# Reshaping an antibody interface against a putative phosphoenolpyruvate phosphomutase

The target is a *Xenorhabdus cabanillasii* protein annotated as resembling a putative phosphoenolpyruvate phosphomutase.

Target sequence: MIFARLESLIAGYGIEDALERAHSYIKSGASGIMIHSCKDTPNEIIDFSKIFRKKYPKLPLICVPTAYSMTYHKELSDAGFNIIIYANHMLRAAYKAMEYVSHEILKHGRTAEIEKDCISVKKVINLIPNVS

Starting antibody Fv, numbered sequentially along its heavy (H:) and light (L:) chains: VH: EVKLEESGGGLVQAGGSMKLSCVASGFTFSFYFLNWVRQSPEKGLEWVAEIKPEGANSATHYAESVKGRFSISRDDSRSTVYLQMNNLRAEDTGIYYCTRLRTGEGSRRSYWGQGTSVTVSS VL: DIVLTQSPASLAVSPGQRATISCRPSESSIFFSPENFNWFQQKPGQPPKLLIYAASNRASGVPARFTGSGSGTDFSLNIHPMEEDDIAMYFCQQRHRRPPTFGGGTKLEIK

Co-folded model of the target and the binder:
Amino acid sequence: MIFARLESLIAGYGIEDALERAHSYIKSGASGIMIHSCKDTPNEIIDFSKIFRKKYPKLPLICVPTAYSMTYHKELSDAGFNIIIYANHMLRAAYKAMEYVSHEILKHGRTAEIEKDCISVKKVINLIPNVS
Amino acid sequence: EVKLEESGGGLVQAGGSMKLSCVASGFTFSFYFLNWVRQSPEKGLEWVAEIKPEGANSATHYAESVKGRFSISRDDSRSTVYLQMNNLRAEDTGIYYCTRLRTGEGSRRSYWGQGTSVTVSS
Amino acid sequence: DIVLTQSPASLAVSPGQRATISCRPSESSIFFSPENFNWFQQKPGQPPKLLIYAASNRASGVPARFTGSGSGTDFSLNIHPMEEDDIAMYFCQQRHRRPPTFGGGTKLEIK
């Protein structure tokens, strides 16, 4: 299973170029399409998906909404996206949390002040089923 | 080979109506925005109207100078775009081009028809 | 609407020399995207033909003597060396903001 990633919108070549590339990749055997945009509005992505779906009603279609963060998942799904990838949000949030905790431990010289910002050890142990 | 062939121009009295047609071939018509652009000696090249693919509800946009008087439409099954022009004025006189105005890496070309002449007499 | 001011309106250049045509948008911005800026060539009795897209990329079949440059505030088209086949009208075009607009044109002739 091979997914083709379209760079047309990142490169500024527009929706028509993206559609032609998608069509060409599908004719060459691609199993699905991923389209990426760096714009903070979803307009290009939604128009692409709606036009694409007229020709390819069922083919898997992927988006990666980092830049257009205000767009609801339902809006993307309604436009025809099957797979919505939130590629980096958990990592970015984890880093920010770890940075805060390490700063506070160094500042206070102990952990008491940051315990409210951590789940309990008992809860951590229970996140994964008992498999040893 | 991409082709865009306009027809329907001619002489018309001010206040009259005219419908232009543009038959397209050689490309996947349902993927493309289609445009009308007109040219006159006085105003040069002037964008007139754009229509989105049927997948995008054939949404339309018009130049302010023609809004309310002109109507762009498309029939993707016939690979044809239309421009209905009503209440024509002398300033609407010019050569009307059907065009794929957008460009892209895969195309590296623009595609314009030869144009159809519209003359509005007073 | 964005008005594109081309200069000069008319230019006569000897064969082998450099022709330079400039185009200035009425709204200058450091965020004005070059991919939405194009140059067209129009010979008598013909429709416009794409010459340069995305400010600096030559369209298919366009000779290397045509170069486009600029961003944001000013755009230019250079023709060097000038050849007789280059006699035409030249138009800049923007698609950064709706409606798309064209410059007033520059008539290029052999001196």

Every structure and outcome here comes from a computer model, and none from an experiment.

## Mutant 1

Four swaps come together: H:p.Phe33Ile, H:p.Gly55Asp, L:p.Tyr53Phe and L:p.Asn57Met. H:Phe33, in CDR-H1, rests against target Glu16 and hydrogen-bonds to it through the backbone. H:Gly55, in CDR-H2, skims target Lys50, Ile51 and Lys54, while neither light-chain residue has a lasting contact.

The mutant ranks far worse than the starting design, our initial reference. The model cannot place it reliably, and no single swap can be blamed.

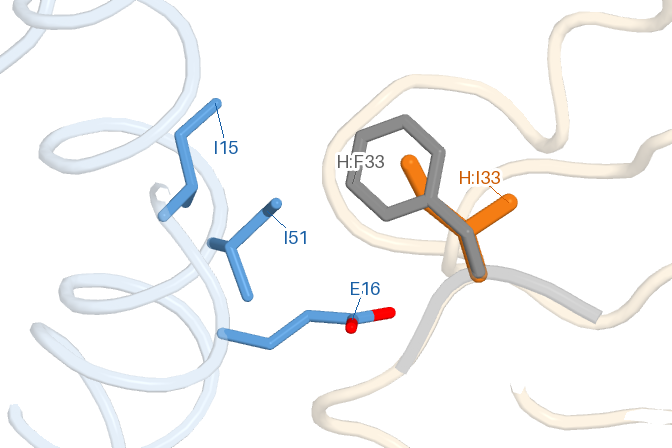
H:p.Phe33Ile overlaid on the reference pose near target Ile15, Glu16 and Ile51, with the old side chain gray, the new one orange and target residues blue. These views use one predicted model apiece and draw its polar contacts as dashes; only those that persist from model to model count as bonds in the text.

## Mutant 2

H:p.Gly55Met alone adds a long side chain where glycine grazes the target helix bearing Lys50, Ile51 and Lys54.

By the model, binding becomes far less likely, and no dependable complex emerges. There may be little room here, or the loop may need a backbone conformation that glycine adopts most easily.

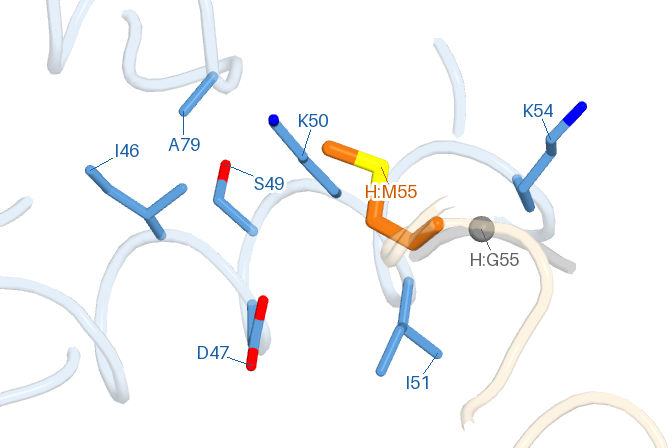
H:p.Gly55Met overlaid on the reference pose near target Asp47, Lys50, Ile51 and Lys54.

## Mutant 3

H:p.Gly106Ala adds a methyl group in CDR-H3, where the glycine backbone hydrogen-bonds to target Asp17.

The ranking hardly moves, and the reference stands. Alanine keeps that bond, which needs no side chain. Elsewhere, H:Glu105 gains a hydrogen bond to target Tyr13, while H:Phe31 loses contact with target Glu20.

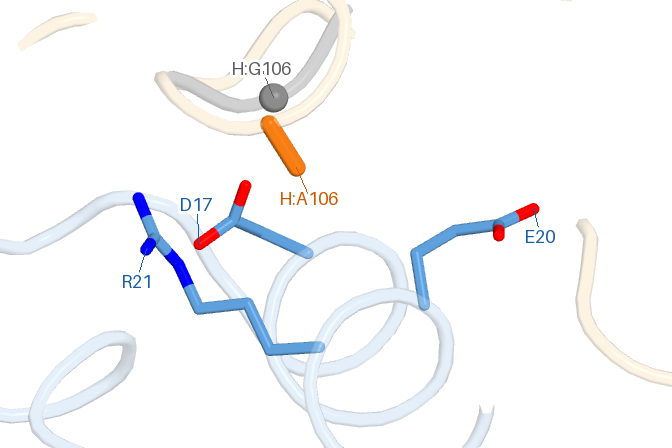
H:p.Gly106Ala with target Asp17, Glu20 and Arg21.

## Mutant 4

H:p.Gly104Ala alters another CDR-H3 glycine, this one brushing target Tyr13 and Asp17.

Predicted binding is essentially unchanged, so glycine stays. The alanine only skims target Gly12, suggesting that its methyl fits but finds little to bury against.

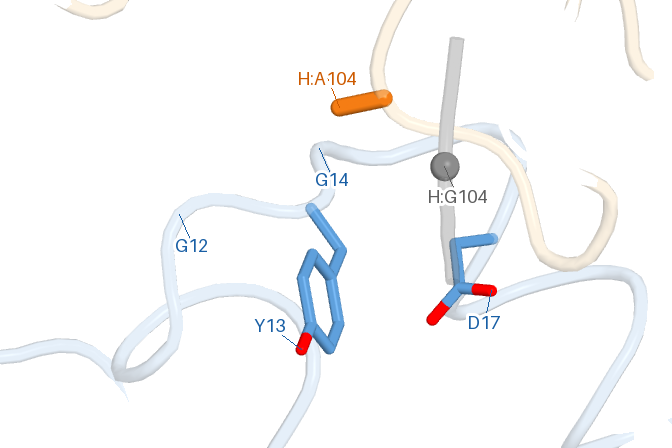
H:p.Gly104Ala with target Gly12, Tyr13, Gly14 and Asp17.

## Mutant 5

H:p.Thr28Ile replaces a CDR-H1 threonine that lightly touches target Glu20 and His23.

This swap is predicted to strengthen binding, and the mutant becomes the reference. Isoleucine settles against target His23 and Lys55. Both are polar, but a histidine ring and a lysine's methylene chain offer surfaces that a hydrocarbon can cover, which probably explains the gain.

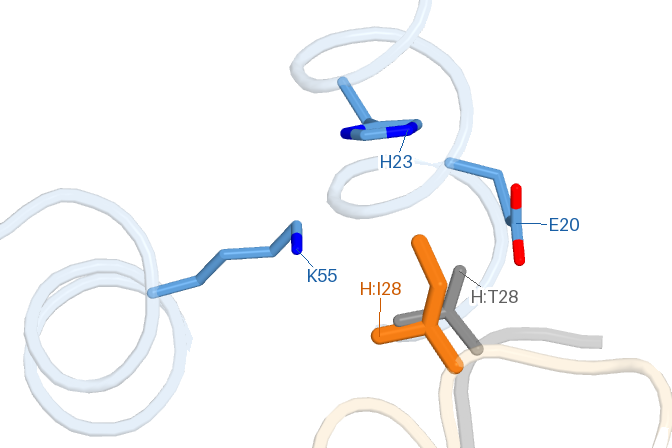
H:p.Thr28Ile with target Glu20, His23 and Lys55.

## Mutant 6

H:p.Ala56Leu enlarges a CDR-H2 residue lying against target Ile51.

The mutant ranks better and takes over as the reference. Leucine reaches target Asp47 and Lys50 as well as Ile51. The antibody also repositions, and H:Lys52 gives up its salt bridge to target Asp47. Broader packing along the helix seems to outweigh that loss, though the movement may contribute too.

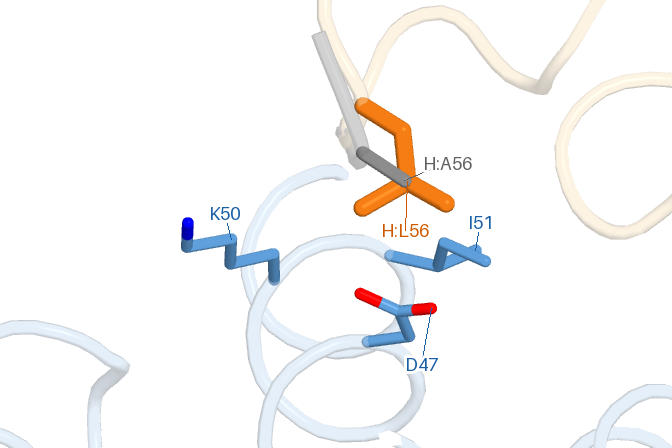
H:p.Ala56Leu with target Asp47, Lys50 and Ile51.

## Mutant 7

H:p.Arg102Thr removes a positive charge from CDR-H3. In the current pose, the arginine only grazes target Glu16.

The model finds binding about as likely as before, and the swap is set aside. Threonine has no persistent target contact, so the arginine apparently contributes little despite the nearby acid.

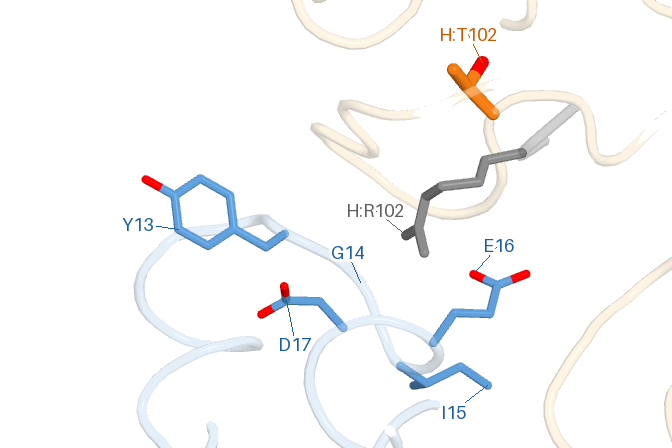
H:p.Arg102Thr with target Tyr13, Ile15, Glu16 and Asp17.

## Mutant 8

H:p.Phe31Ala removes the CDR-H1 ring that nestles among target Leu19, Glu20, His23 and Lys55.

The ranking falls sharply, so phenylalanine stays. The model no longer settles on a trustworthy complex. The ring probably anchors the antibody across both target helices, a span that a methyl group cannot cover.

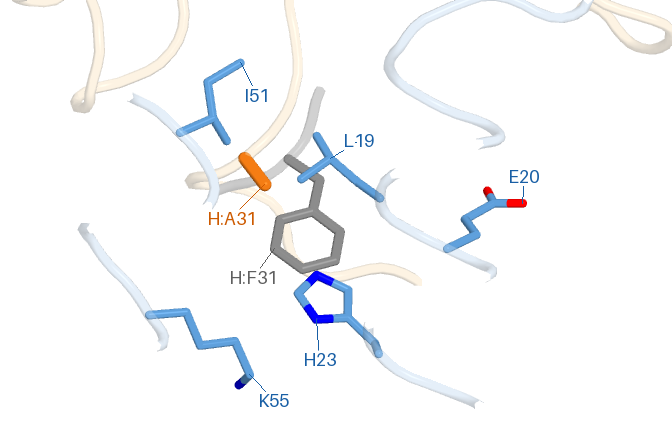
H:p.Phe31Ala with target Leu19, Glu20, His23, Ile51 and Lys55.

## Mutant 9

H:p.Leu56Val shortens the side chain lying along target Asp47, Lys50 and Ile51.

The swap is predicted to weaken binding and is dropped. Valine touches the same residues, so the contacts alone do not explain the difference. Since leucine also outranks alanine, its longer reach may give a snugger fit.

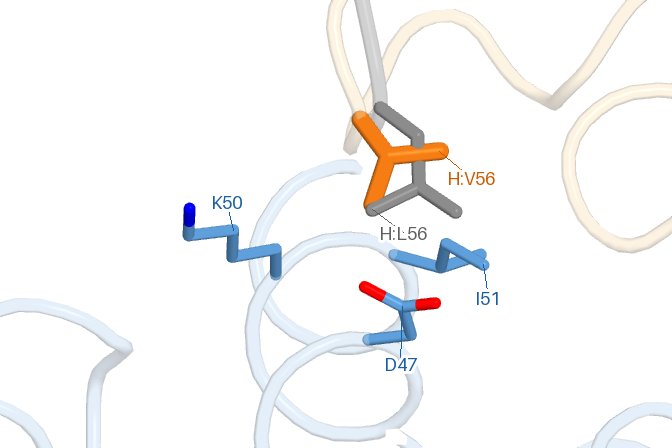
H:p.Leu56Val with target Asp47, Lys50 and Ile51.

## Mutant 10

H:p.Phe33Asp puts a carboxylate in place of the ring beside target Glu16, at a position that also makes a backbone hydrogen bond to that residue.

This mutant is less likely to bind, by the model, and the reference holds. Aspartate keeps only a glancing contact with target Glu16, and the hydrogen bond disappears. Lost packing and repulsion between the two acids are both plausible causes.

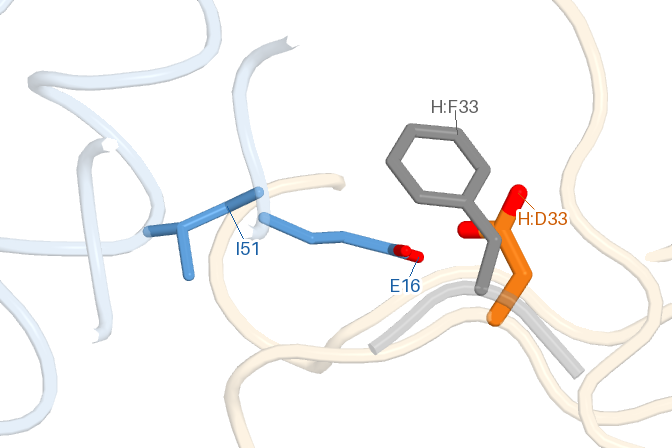
H:p.Phe33Asp with target Glu16 and Ile51.

## Mutant 11

Here H:p.Tyr32His in CDR-H1 joins H:p.Thr103Arg, H:p.Gly106Arg and H:p.Ser110Ala in CDR-H3. H:Tyr32 lies against target Glu16 and Glu20, hydrogen-bonding to the latter. H:Gly106 now skims target Gly12 and Tyr13, while H:Thr103 and H:Ser110 have no regular partner.

The combination ranks better, and all four swaps enter the reference. H:His32 hydrogen-bonds to both glutamates, and H:Arg103 forms a salt bridge with target Glu16. H:Arg106 lies along target Gly12 and Tyr13, and both it and H:Glu105 make backbone-to-backbone hydrogen bonds with Gly12. H:Ile28 gains packing and a backbone hydrogen bond with target Glu20, while H:Ala110 makes no stable contact.

Hydrogen-bond donors and positive charge should suit this acidic helix, but the credit cannot be divided among the swaps.

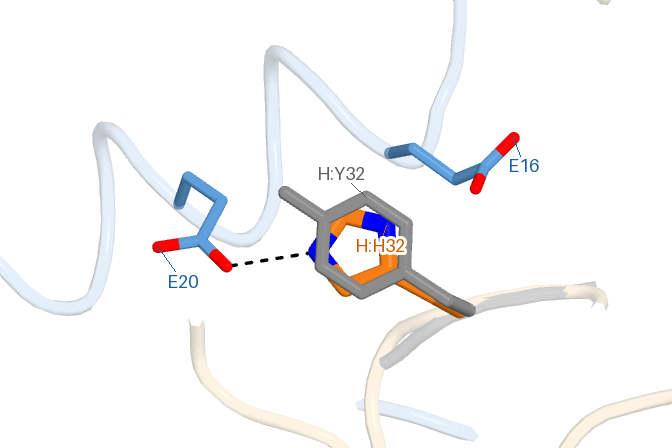
H:p.Tyr32His with target Glu16 and Glu20.

## Mutant 12

H:p.Ser107Thr adds a methyl to a CDR-H3 serine at the fringe of target Gly12 and Tyr13.

It ranks about level with the reference and is not kept. Threonine does hydrogen-bond to the backbone of target Tyr13, but such a bond may merely replace one made with water.

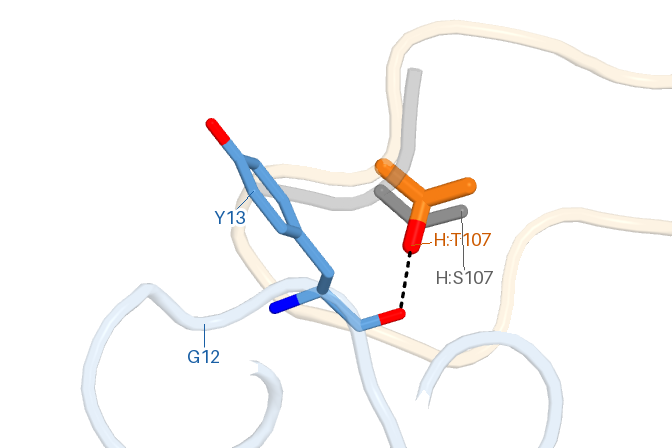
H:p.Ser107Thr with target Gly12 and Tyr13.

## Mutant 13

H:p.Arg103Lys keeps the positive charge at the position salt-bridged to target Glu16.

Predicted binding stays much the same, and arginine remains. Lysine loses the bridge and only brushes the glutamate. Meanwhile, H:Ser107 closes against target Tyr13, and H:Glu105 approaches the like charge of target Glu44. The bridge appears dispensable, although a nearby positive charge could still matter.

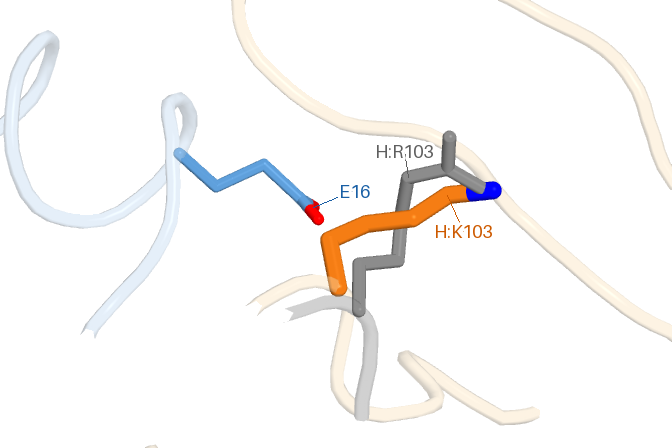
H:p.Arg103Lys with target Glu16.

## Mutant 14

This mutant combines H:p.Ile28Pro, H:p.Gly55Gln, H:p.Arg100Thr and H:p.Arg106Tyr. H:Ile28 contacts target Glu20, His23 and Lys55, with a backbone hydrogen bond to Glu20. H:Arg106 holds the target's Gly12 and Tyr13 loop. H:Gly55 skims target Lys50, Ile51 and Lys54, and H:Arg100 grazes target Glu16.

The model rates binding far less likely, and the set is discarded. No reliable placement is found. Proline cannot donate a backbone hydrogen bond, and glutamine adds bulk where methionine fared badly, but neither explanation is isolated here.

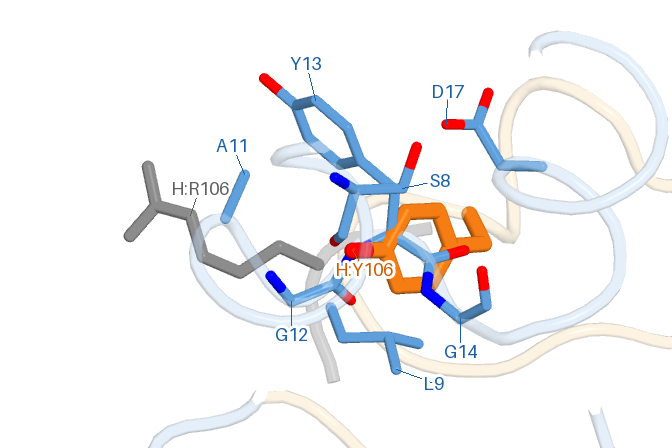
H:p.Arg106Tyr overlaid on the reference pose near target Ala11, Gly12, Tyr13 and Asp17.

## Mutant 15

The swaps are H:p.Phe31Ile, H:p.Gly55Ala, H:p.Arg106Leu and H:p.Ser107Thr. H:Phe31 sits among target Leu19, Glu20, His23 and Lys55, and H:Gly55 lies just off target Lys50, Ile51 and Lys54. H:Arg106 engages target Gly12 and Tyr13, which H:Ser107 only brushes.

Together they are predicted to weaken binding greatly, leaving the reference in place. H:Ile31 keeps target Leu19 and Glu20 and reaches Ile51, but loses His23 and Lys55. H:Ala55 presses against target Ile51 and Lys54, H:Leu106 preserves the arginine's contacts, and H:Thr107 finds no steady partner.

H:Arg100 gains a salt bridge to target Glu20, but H:Ile28 loses its hold on that residue and H:Arg103 loses its bridge to target Glu16. The swaps at H:31 and H:55 are the likeliest culprits, given the single swaps at those positions.

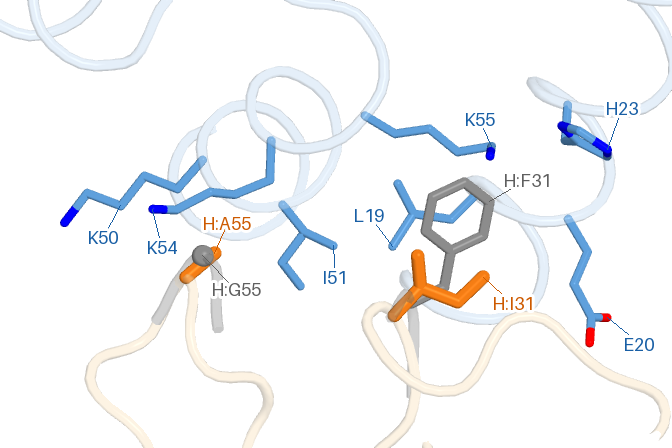
H:p.Phe31Ile and H:p.Gly55Ala with target Leu19, Glu20, His23, Ile51, Lys54 and Lys55.

## Mutant 16

H:p.Phe31Trp offers a larger ring to the site formed by target Leu19, Glu20, His23 and Lys55.

This ranks far below the reference and is rejected. Tryptophan extends to target Ile51 and Tyr56 but leaves Glu20, as does H:Ile28. New salt bridges from H:Arg100 and H:Arg109 to target Glu20 do not compensate, nor does H:Ser107 meeting target Tyr13. The bulkier ring probably unseats CDR-H1. With alanine also faring badly, the site seems to require a close match in size and shape.

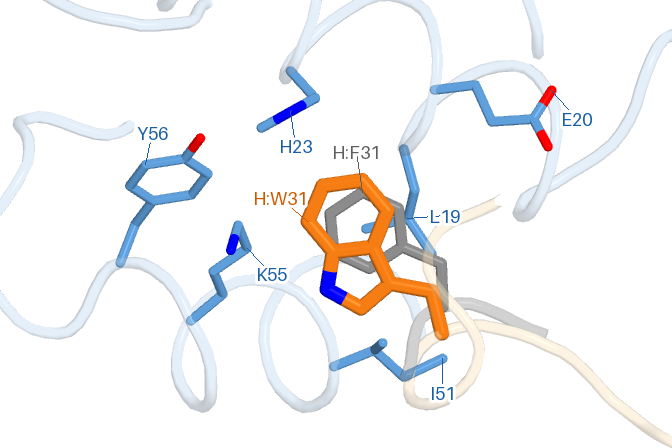
H:p.Phe31Trp with target Leu19, Glu20, His23, Ile51, Lys55 and Tyr56.

## Mutant 17

H:p.Ile28Val trims one carbon from the residue covering target Glu20, His23 and Lys55.

The model sees no real difference, so isoleucine stays. Valine retains those contacts and the backbone hydrogen bond to target Glu20, although H:Arg106 loses its packing against target Gly12. Valine resembles the original threonine in shape, which suggests that nonpolar character matters more than length here.

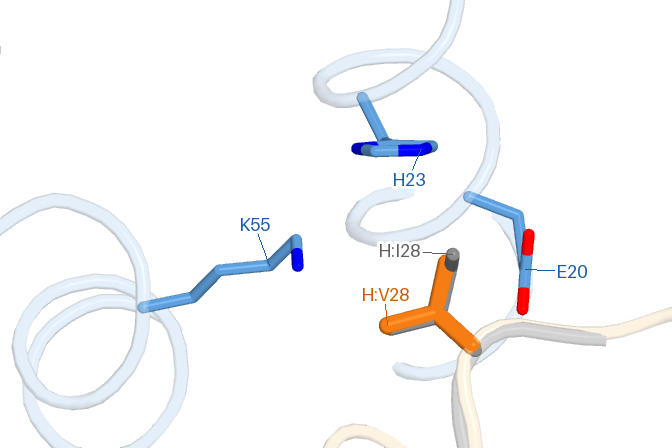
H:p.Ile28Val with target Glu20, His23 and Lys55.

## The final design and what the target favors

Mutant 11 is the best design overall and ranks far better than the start, with a confidently predicted interface. It carries H:p.Thr28Ile, H:p.Tyr32His, H:p.Ala56Leu, H:p.Thr103Arg, H:p.Gly106Arg and H:p.Ser110Ala.

Final sequence: VH: EVKLEESGGGLVQAGGSMKLSCVASGFIFSFHFLNWVRQSPEKGLEWVAEIKPEGLNSATHYAESVKGRFSISRDDSRSTVYLQMNNLRAEDTGIYYCTRLRRGERSRRAYWGQGTSVTVSS VL: DIVLTQSPASLAVSPGQRATISCRPSESSIFFSPENFNWFQQKPGQPPKLLIYAASNRASGVPARFTGSGSGTDFSLNIHPMEEDDIAMYFCQQRHRRPPTFGGGTKLEIK

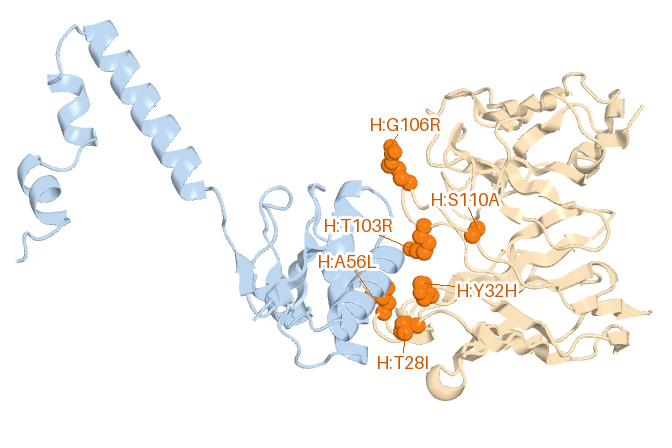
The whole final complex, with the target pale blue, the binder pale orange and side chains that differ from the start as orange spheres.

The predictions favor a heavy-chain interface built on well-fitted nonpolar side chains. Phenylalanine at H:31 spans target Leu19, Glu20, His23 and Lys55, with isoleucine or valine at H:28 beside it. Phenylalanine at H:33 covers target Ile15 and Glu16. On the other helix, H:Pro53 meets target Ile51, and leucine is preferred at H:56, along target Asp47, Lys50 and Ile51.

Around this core, the model favors hydrogen-bond donors and positive charge facing target Glu16 and Glu20, as H:His32 and H:Arg103 provide, though their support comes only from a combined mutant. In CDR-H3, H:Glu105 and H:Arg106 pair with the backbone of target Gly12, and H:Glu105 bridges to target Lys39. Single swaps in that loop make little difference.

The predictions argue against shrinking or enlarging H:Phe31, shortening H:Leu56, placing an acid at H:33 or replacing H:Gly55, although only methionine is tested alone there. Extra salt bridges are a poor trade if they come at the cost of the CDR-H1 fit.